The target is the major pollen allergen Bet v 1-D/H.

Target sequence: MVAGVLTQEFTSTVSVDRLWKAGVDDAHNLLPTLLPHIISSIEVLQGSGGPGTLKKFTFTNAETDYKHLTDRVDVYDAPNHIFKHSVIEGGLIGTKLKSYGFEVKVEAAEGGCLIKMKVEYDSIDGGFPTEEEAEKIIGEVVGMTKAVEGHLLANPGAYN

Starting nanobody, numbered sequentially along the chain: QVQLQESGGGLVQPGGSLRLSCSASGSNFGFLSLGWYRQALGKQRELVANIDILDNIDYIDSVKGRFTISRDNAKNMVYLQMNSLKPEDTAVYFCNAEYWSSSSTSGPRDYWGQGTQVTVSS

A model of the two together, with the target as the first chain:
């Protein structure tokens, strides 16, 4: 049993509200349009964004070890801008990890926001993740967040 | 870790063409911002072309209309097609990848290839 945590953060000149709306509230629509070479679709299977909401991610590229995953929203705290979700099916579940989930927290900061990202996991065996595999996992989270930020910077009127 | 390897440099006459290739190994190619830089003898390294994770492309003015950057996410490759080459394009050309790593205080991490020489002479 190997439990672990991966974290990353960065600052942005994008406001907390725009980051939250684009990166949390509307991410299931936005991400497939921004990153079609990675994400084919994100389908809301049930719920409306709060705890218990289920979303199915279908990936475009077969380079991943999996074609799809389903996650569940665990925490949706709009006043504090904290969003947590866990993979319940597909992805690395059953092959590499017993469980894993994600947290994003967006805090106000000088000139914009501070975006904090976390992955929490429980591995099936002690060999996973290697340093390279860990960098891949957190790097995917950061990459999606950077894509949302890039869109907001290029489109000042979006998600006002 | 991202590892980058350039190829395709060489000697060409003015007005000629070359295509540089850069293979990337490691994970998360689709999340890399990729670019080409060049360094002429005795000068500072300068950006030539960049393609970001959203496929936005930027060029320095002196190569616009002559150079084309592209990426192939399926093959983990980035290319620089260089047409209408001039003697002032002579330089070592470096492939670059920008990737956000683990520390919030470090900013993005740059990865560099070893470089490939392009020489434009009559």
């Amino acid at each position: 049993m190997v439990a672990g945590v991966l974290t990353q953060e960065f600052t942005s000149t994008v406001s907390v509200d725009r980051l939250w709306k684009a990166g949390v509230d509307d991410a299931h629509n936005l991400l497939p349009t921004l990153l079609p070479h990675i994400i084919s679709s994100i389908e809301v299977l049930q719920g409306s964004g709060g705890p218990g909401t289920l979303k199915k991610f279908t990936f475009t590229n077969a380079e991943t070890d999996y074609k799809h995953l389903t996650d569940r929203v665990d925490v949706y705290d709009a006043p504090n801008h904290i969003f947590k979700h866990s993979v319940i099916e597909g992805g690395l579940i059953g092959t590499k990890l017993k469980s894993y989930g994600f947290e994003v927290k967006v805090e106000a900061a000088e000139g914009g926001c501070l975006i904090k990202m976390k992955v929490e996991y429980d591995s099936i065996d002690g060999g996973f993740p290697t340093e390279e595999e860990a960098e891949k996992i957190i790097g995917e989270v950061v990459g999606m967040t950077k894509a949302v930020e890039g869109h907001l910077l290029a489109n000042p009127g979006a998600y006002n | 870790q991202v590892q980058l390897q350039e190829s395709g440099g060489g000697l060409v006459q003015p007005g000629g063409s070359l295509r540089l290739s850069c293979s990337a190994s490691g994970s998360n190619f689709g999340f890399l911002s990729l670019g080409w830089y060049r360094q002429a003898l005795g000068k500072q390294r300068e950006l030539v072309a960049n393609i970001d994770i959203l496929d936005n492309i930027d060029y320095i003015d002196s190569v616009k209309g002559r150079f084309t950057i592209s990426r192939d996410n399926a093959k983990n490759m980035v290319y620089l097609q260089m047409n209408s080459l001039k003697p002032e394009d002579t330089a070592v050309y470096f492939c670059n990848a920008e990737y956000w790593s683990s520390s919030s205080t470090s900013g993005p991490r740059d990865y560099w290839g070893q470089g490939t020489q392009v020489t434009v002479s009559s």

All structures and binding effects described here were inferred by computation, and none was observed in an experiment.

The first design made the CDR3 edit p.Ser104Arg, and computed binding fell far below that of the reference, the best design so far, which here was the starting nanobody. Serine had only grazed the target's Gln8. With arginine, the binder could not be placed reliably, so the cause was uncertain, though a long, charged side chain may fit poorly beside this target strand.

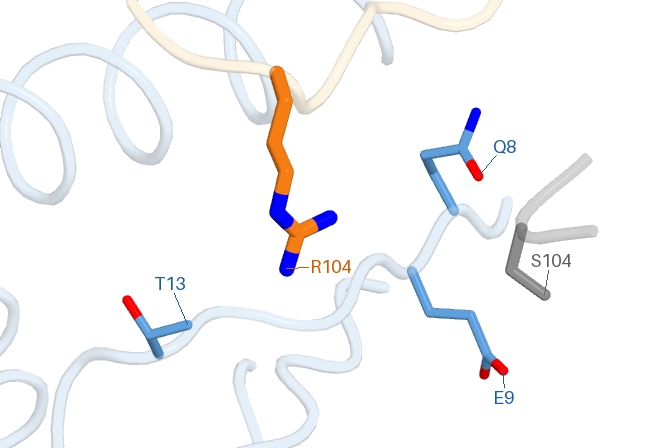
The p.Ser104Arg variant is laid onto the earlier pose, with the old side chain gray, the new one orange and target residues Gln8, Glu9 and Thr13 blue. In every panel, a dashed line is a polar contact in that particular model; a bond that most other predictions lack is treated as absent in the text.

With p.Asn28Gln in CDR1, predicted binding was reduced. Asparagine had rested against the target's Lys136, whereas glutamine, longer by a methylene, lay against the target's Glu140 and hydrogen bonded to it. The new bond apparently did not make up for leaving Lys136, and Asn28 stayed.

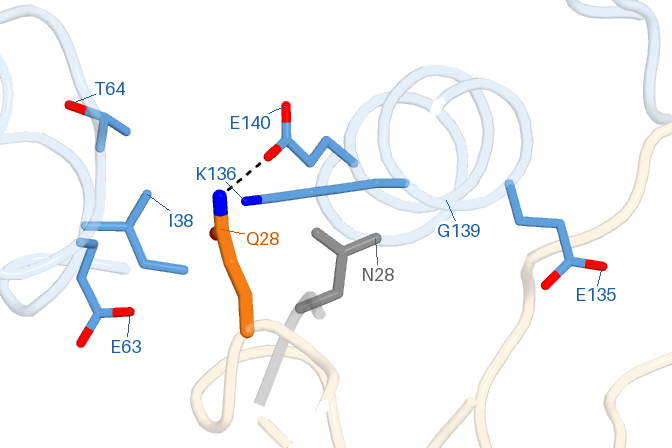
The p.Asn28Gln edit is shown with nearby target residues, including Lys136, Gly139 and Glu140.

The CDR2 edit p.Leu54Trp came out far behind in the prediction. Leucine had sat against Ala147 and Gly150 on a target helix, and tryptophan yielded no dependable binding arrangement. Such small residues let a binder approach the helix closely, so a bulky indole may have held the loop away.

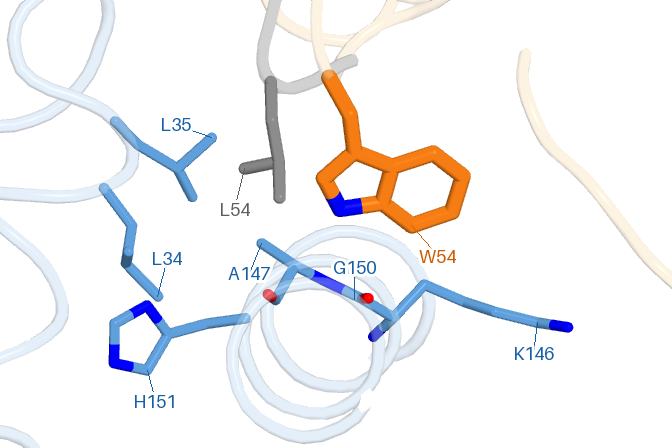
The p.Leu54Trp edit is shown with target residues Leu34, Ala147, Gly150 and His151.

Computed binding went up with p.Tyr111Lys in CDR3, and this design became the reference. Tyrosine had hydrogen bonded to the target's Glu135, while lysine kept no lasting contact. The binder's Ser102 gained packing against target Ala134, but its Tyr99 lost a hydrogen bond to the Glu135 backbone and contact with target Gly139. These exchanges did not clearly explain the gain, although a positive charge near the acidic Glu135 might have helped from a distance.

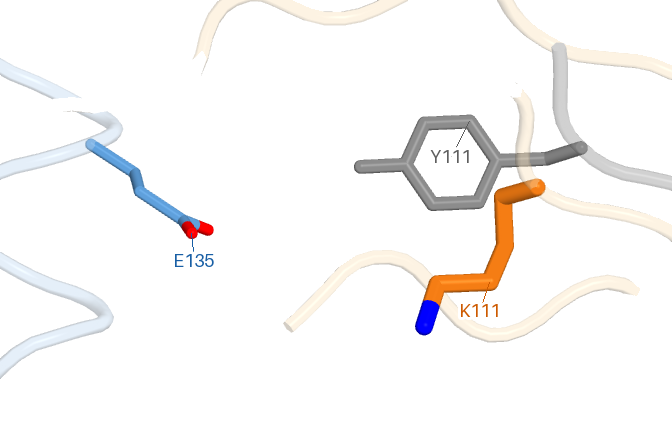
The p.Tyr111Lys edit is shown with the target's Glu135.

For p.Phe29Leu in CDR1, predicted binding was sharply reduced. Phenylalanine had scarcely reached the target's Glu63, whereas leucine packed against its Ile38, Glu140 and Met144, and the whole binder shifted. The binder's Ser27 and Leu32 picked up contacts, but Asn28 lost its hold on target Lys136 and Glu140. Phe29 may have been supporting the shape of its own loop, which would matter more than the extra packing.

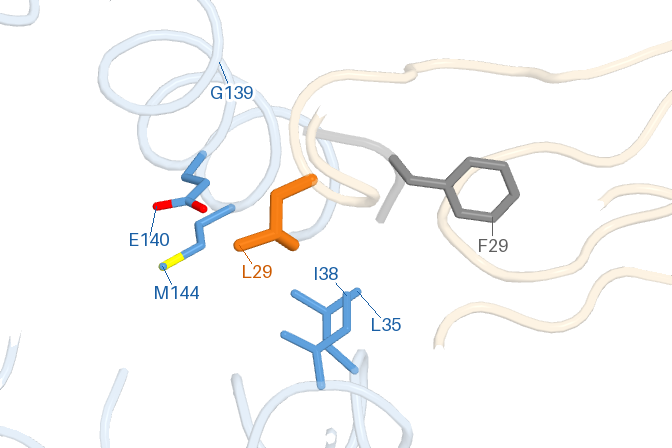
The p.Phe29Leu edit is shown with the old binder laid onto the new pose, near target residues Ile38, Glu140 and Met144.

The design with p.Leu54Val came out ahead in the prediction and took over as the reference, retaining Lys111. Valine covered the same target residues that leucine did in the preceding reference: Leu34, Ala147 and Gly150. In addition, the binder's Asn56 formed a hydrogen bond to the Gly150 backbone. The shorter side chain probably let CDR2 settle against the helix while preserving its hydrophobic contact.

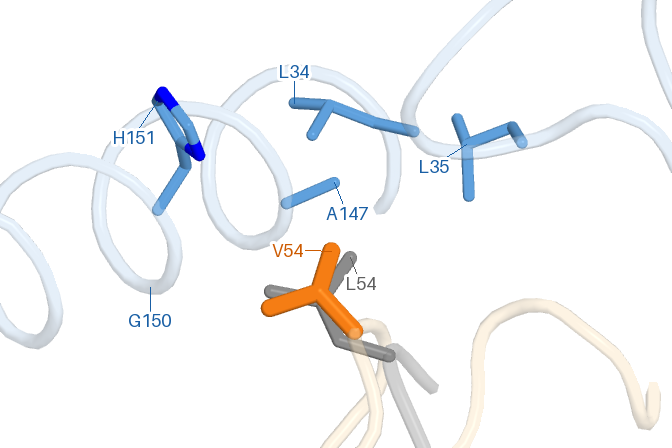
The p.Leu54Val edit is shown with target residues Leu34, Ala147 and Gly150.

The edit p.Asn56His, also in CDR2, sent computed binding down. Asparagine's hydrogen bond to the target's Gly150 backbone disappeared, and histidine merely brushed target Ala154. The binder's Ser101 gained a hydrogen bond to target Glu135, evidently without compensating. The amide seemed better shaped than the ring for reaching the helix backbone.

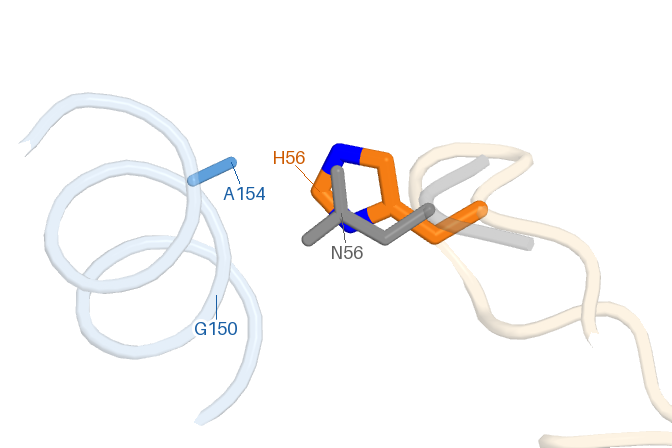
The p.Asn56His edit is shown with target residues Gly150 and Ala154.

Predicted binding was improved by p.Phe31Leu in CDR1, which joined Val54 and Lys111 in the reference. Phenylalanine had packed against the target's Ile38, Glu140, Gly143 and Met144. Leucine exchanged Met144 for target Leu35 and kept the rest. A branched aliphatic side chain may have fitted this largely hydrophobic spot between loop and helix better than a flat ring.

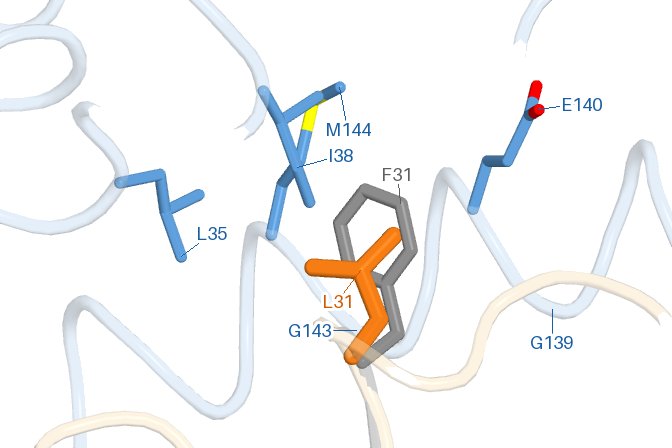
The p.Phe31Leu edit is shown with target residues Leu35, Ile38, Glu140, Gly143 and Met144.

With p.Ser101Lys in CDR3, computed binding dropped steeply. Serine had used its backbone to hydrogen bond to the target's Gln8, and the lysine design had no trustworthy placement. Lysine has the same backbone atoms, but its long side chain may have lacked room where the chains came so close.

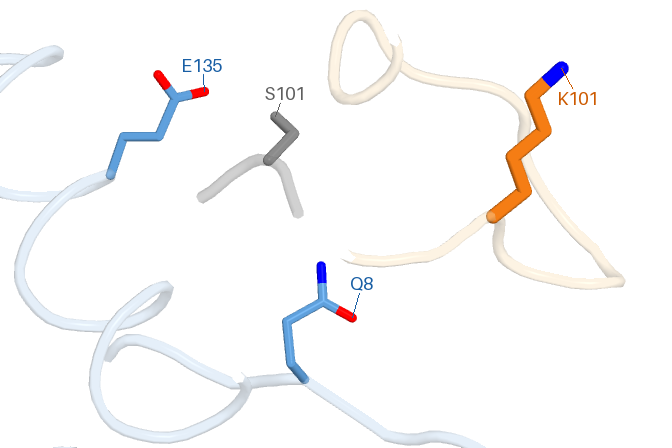
The p.Ser101Lys variant is laid onto the earlier pose, near target residues Gln8 and Glu135.

Another CDR1 design, p.Phe29Tyr, finished far behind in the prediction. Phe29 had no persistent target contact in the reference, yet adding a hydroxyl left the complex without a reliable arrangement. Interface contacts could not explain this. Together with the leucine result, it suggested that the loop depended on phenylalanine's particular shape and nonpolar ring.

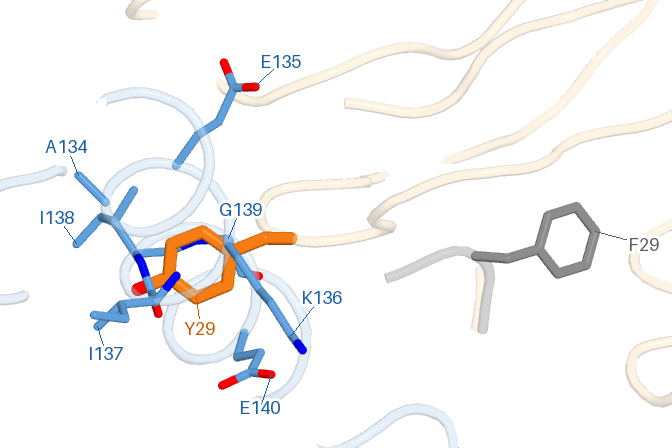
The p.Phe29Tyr variant is laid onto the earlier pose, beside target residues Ala134 through Glu140.

Predicted binding was greatly reduced by p.Val54Asp. Aspartate kept contact with the target's Ala147 and hydrogen bonded to the backbone of its His151, but gave up valine's packing on Leu34 and Gly150. The binder's Ile53 also lost target Lys146, while Ser102 gained target Ile138. Putting a carboxylate on this nonpolar patch probably cost more in lost water and packing than the hydrogen bond returned.

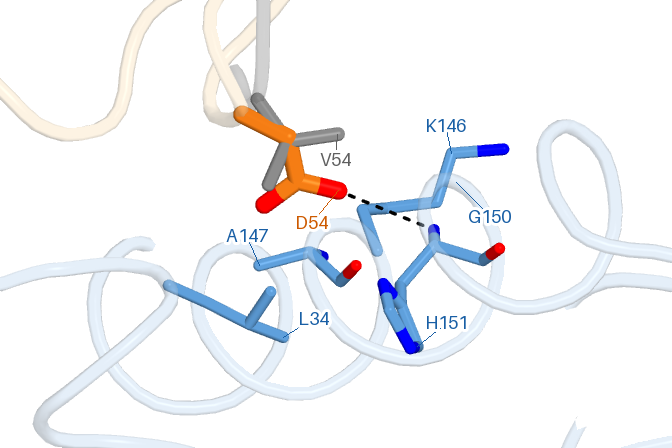
The p.Val54Asp edit is shown with target residues Leu34, Ala147, Gly150 and His151.

Computed binding also went far down with p.Asp52Ile in CDR2. Aspartate had made only glancing contact with the target's Gly150, and isoleucine made none that lasted. The losses appeared among its neighbors: Ile53 left target Lys146, and Val54 left target Leu34 and Gly150. Asp52 therefore seemed to help position the loop for them.

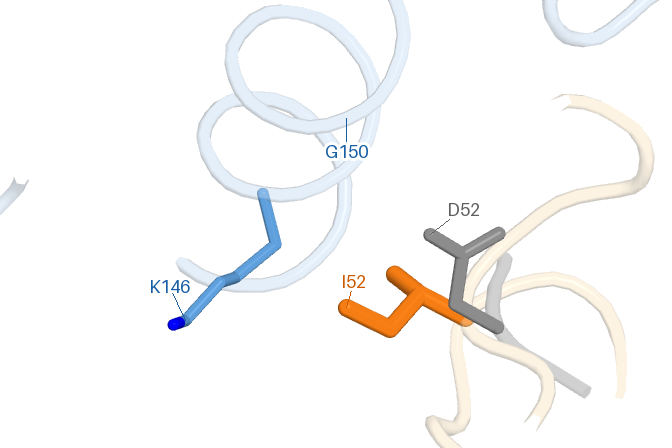
The p.Asp52Ile edit is shown with target residues Lys146 and Gly150.

The CDR3 edit p.Trp100Phe put the design far behind in the prediction. Tryptophan had spanned Gln8 and Phe10 on the target's strand and Val142 and Lys146 on its helix. With phenylalanine, no convincing complex emerged. The smaller ring may have been unable to bridge both surfaces.

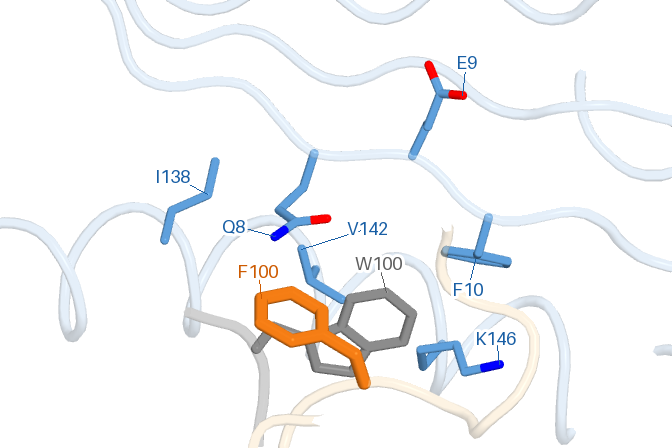
The p.Trp100Phe variant is laid onto the earlier pose, near target residues Gln8, Phe10, Val142 and Lys146.

At the same position, p.Trp100Arg caused a large fall in computed binding. The binder's placement again became uncertain. Arginine had length but lacked the broad hydrophobic face that tryptophan offered to target Phe10 and Val142, and its charge may have been unwelcome beside target Lys146. Both substitutions pointed to the indole as an anchor.

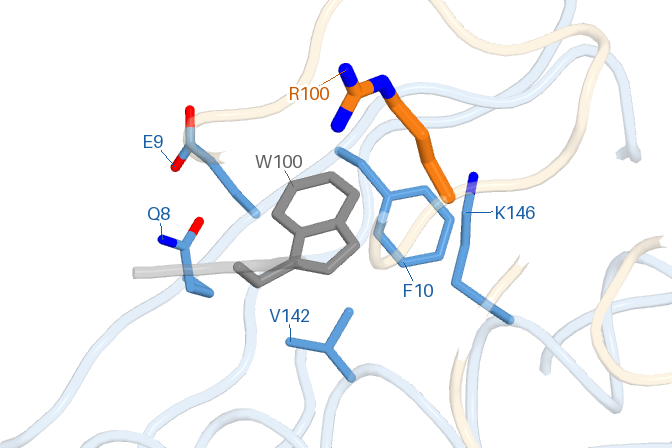
The p.Trp100Arg variant is laid onto the earlier pose, near target residues Gln8, Phe10, Val142 and Lys146.

Predicted binding was essentially unchanged by p.Ser102His in CDR3, and the reference kept its serine. Histidine preserved the contacts with target Ala134 and Glu135, reached Leu6 and Ile138, and hydrogen bonded to Glu131. The position evidently had room for a ring, but the wider footprint brought no clear benefit.

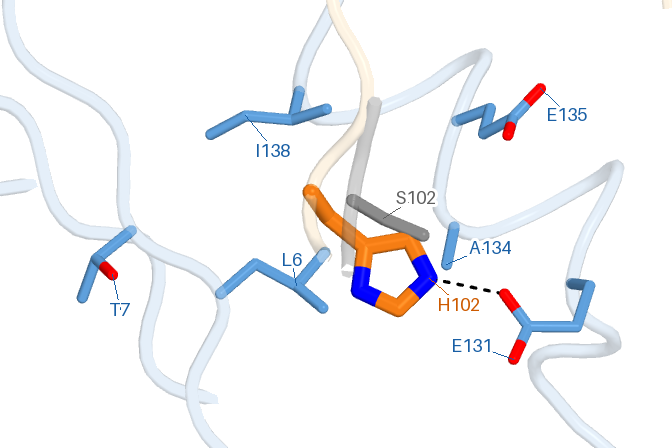
The p.Ser102His edit is shown with target residues Leu6, Glu131, Ala134, Glu135 and Ile138.

The reversal p.Val54Leu lowered computed binding. Leucine touched the target's His151 as well as Leu34, Ala147 and Gly150, but the binder's Asn56 lost its hydrogen bond to the Gly150 backbone. This mirrored the earlier change to valine and supported the idea that a shorter side chain allowed that bond to form.

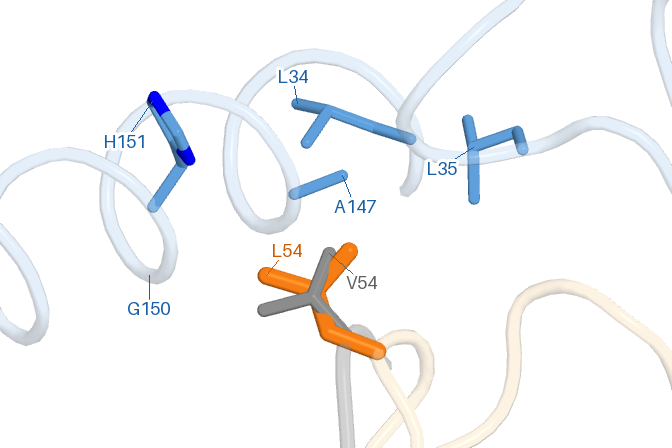
The p.Val54Leu edit is shown with target residues Leu34, Ala147, Gly150 and His151.

With p.Ile53Phe in CDR2, the design came out far behind in the prediction. Phenylalanine retained isoleucine's contacts with target Gly143, Lys146 and Ala147 and added Leu35. However, the binder's Val54 came away from target Leu34 and Gly150, and its Ser27 from target Lys136. The larger ring probably won its own contact by displacing other parts of the binder.

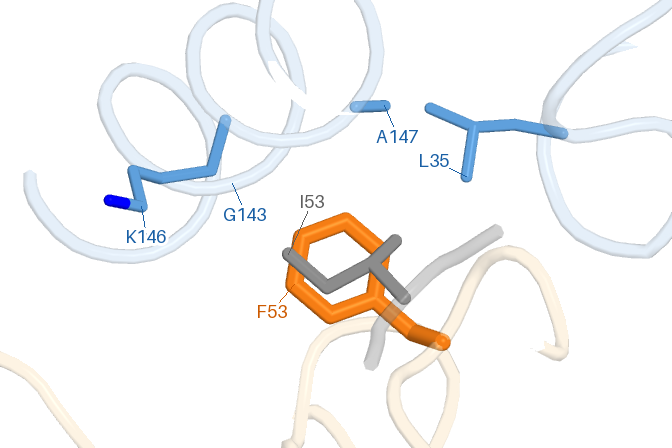
The p.Ile53Phe edit is shown with target residues Leu35, Gly143, Lys146 and Ala147.

The best design overall carried p.Phe31Leu + p.Leu54Val + p.Tyr111Lys. Its predicted binding was greatly improved over the starting nanobody, and its interface was modelled with confidence.

Final sequence: QVQLQESGGGLVQPGGSLRLSCSASGSNFGLLSLGWYRQALGKQRELVANIDIVDNIDYIDSVKGRFTISRDNAKNMVYLQMNSLKPEDTAVYFCNAEYWSSSSTSGPRDKWGQGTQVTVSS

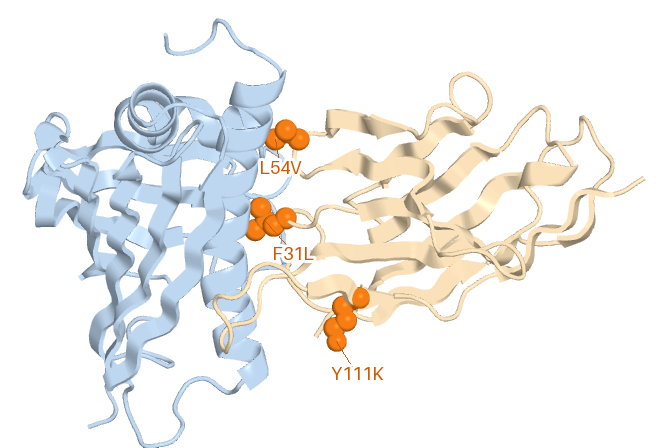
The whole final complex is shown with the target pale blue, the binder pale orange and the side chains that differ from the start as orange spheres.

Against this target, the predictions favored a close fit along the helix bearing Val142 through Gly150. In CDR3, they favored tryptophan at position 100 to bridge that helix and target Phe10, with serines at 101 and 104 whose backbones bonded to target Gln8. Binder position 102 accepted serine or histidine, and 111 did better with lysine than tyrosine, for reasons that remained unclear.

In CDR2, they favored compact aliphatic side chains, Ile53 and Val54, against the helix, with Asn56 bonding to the target's Gly150 backbone. In CDR1, they favored Leu31 against target Leu35 and Ile38, and Asn28 at target Lys136. The binder's Gly30 and framework Asn73 also bonded to target His37, though neither was varied.

The predictions argued against larger side chains at binder positions 53 and 54, a negative charge at 54, and long basic residues at 100, 101 and 104. They also favored keeping the binder's Phe29 and Asp52, which hardly met the target but seemed to support their loops. Added contacts were a poor guide to computed binding, especially when neighboring residues lost theirs.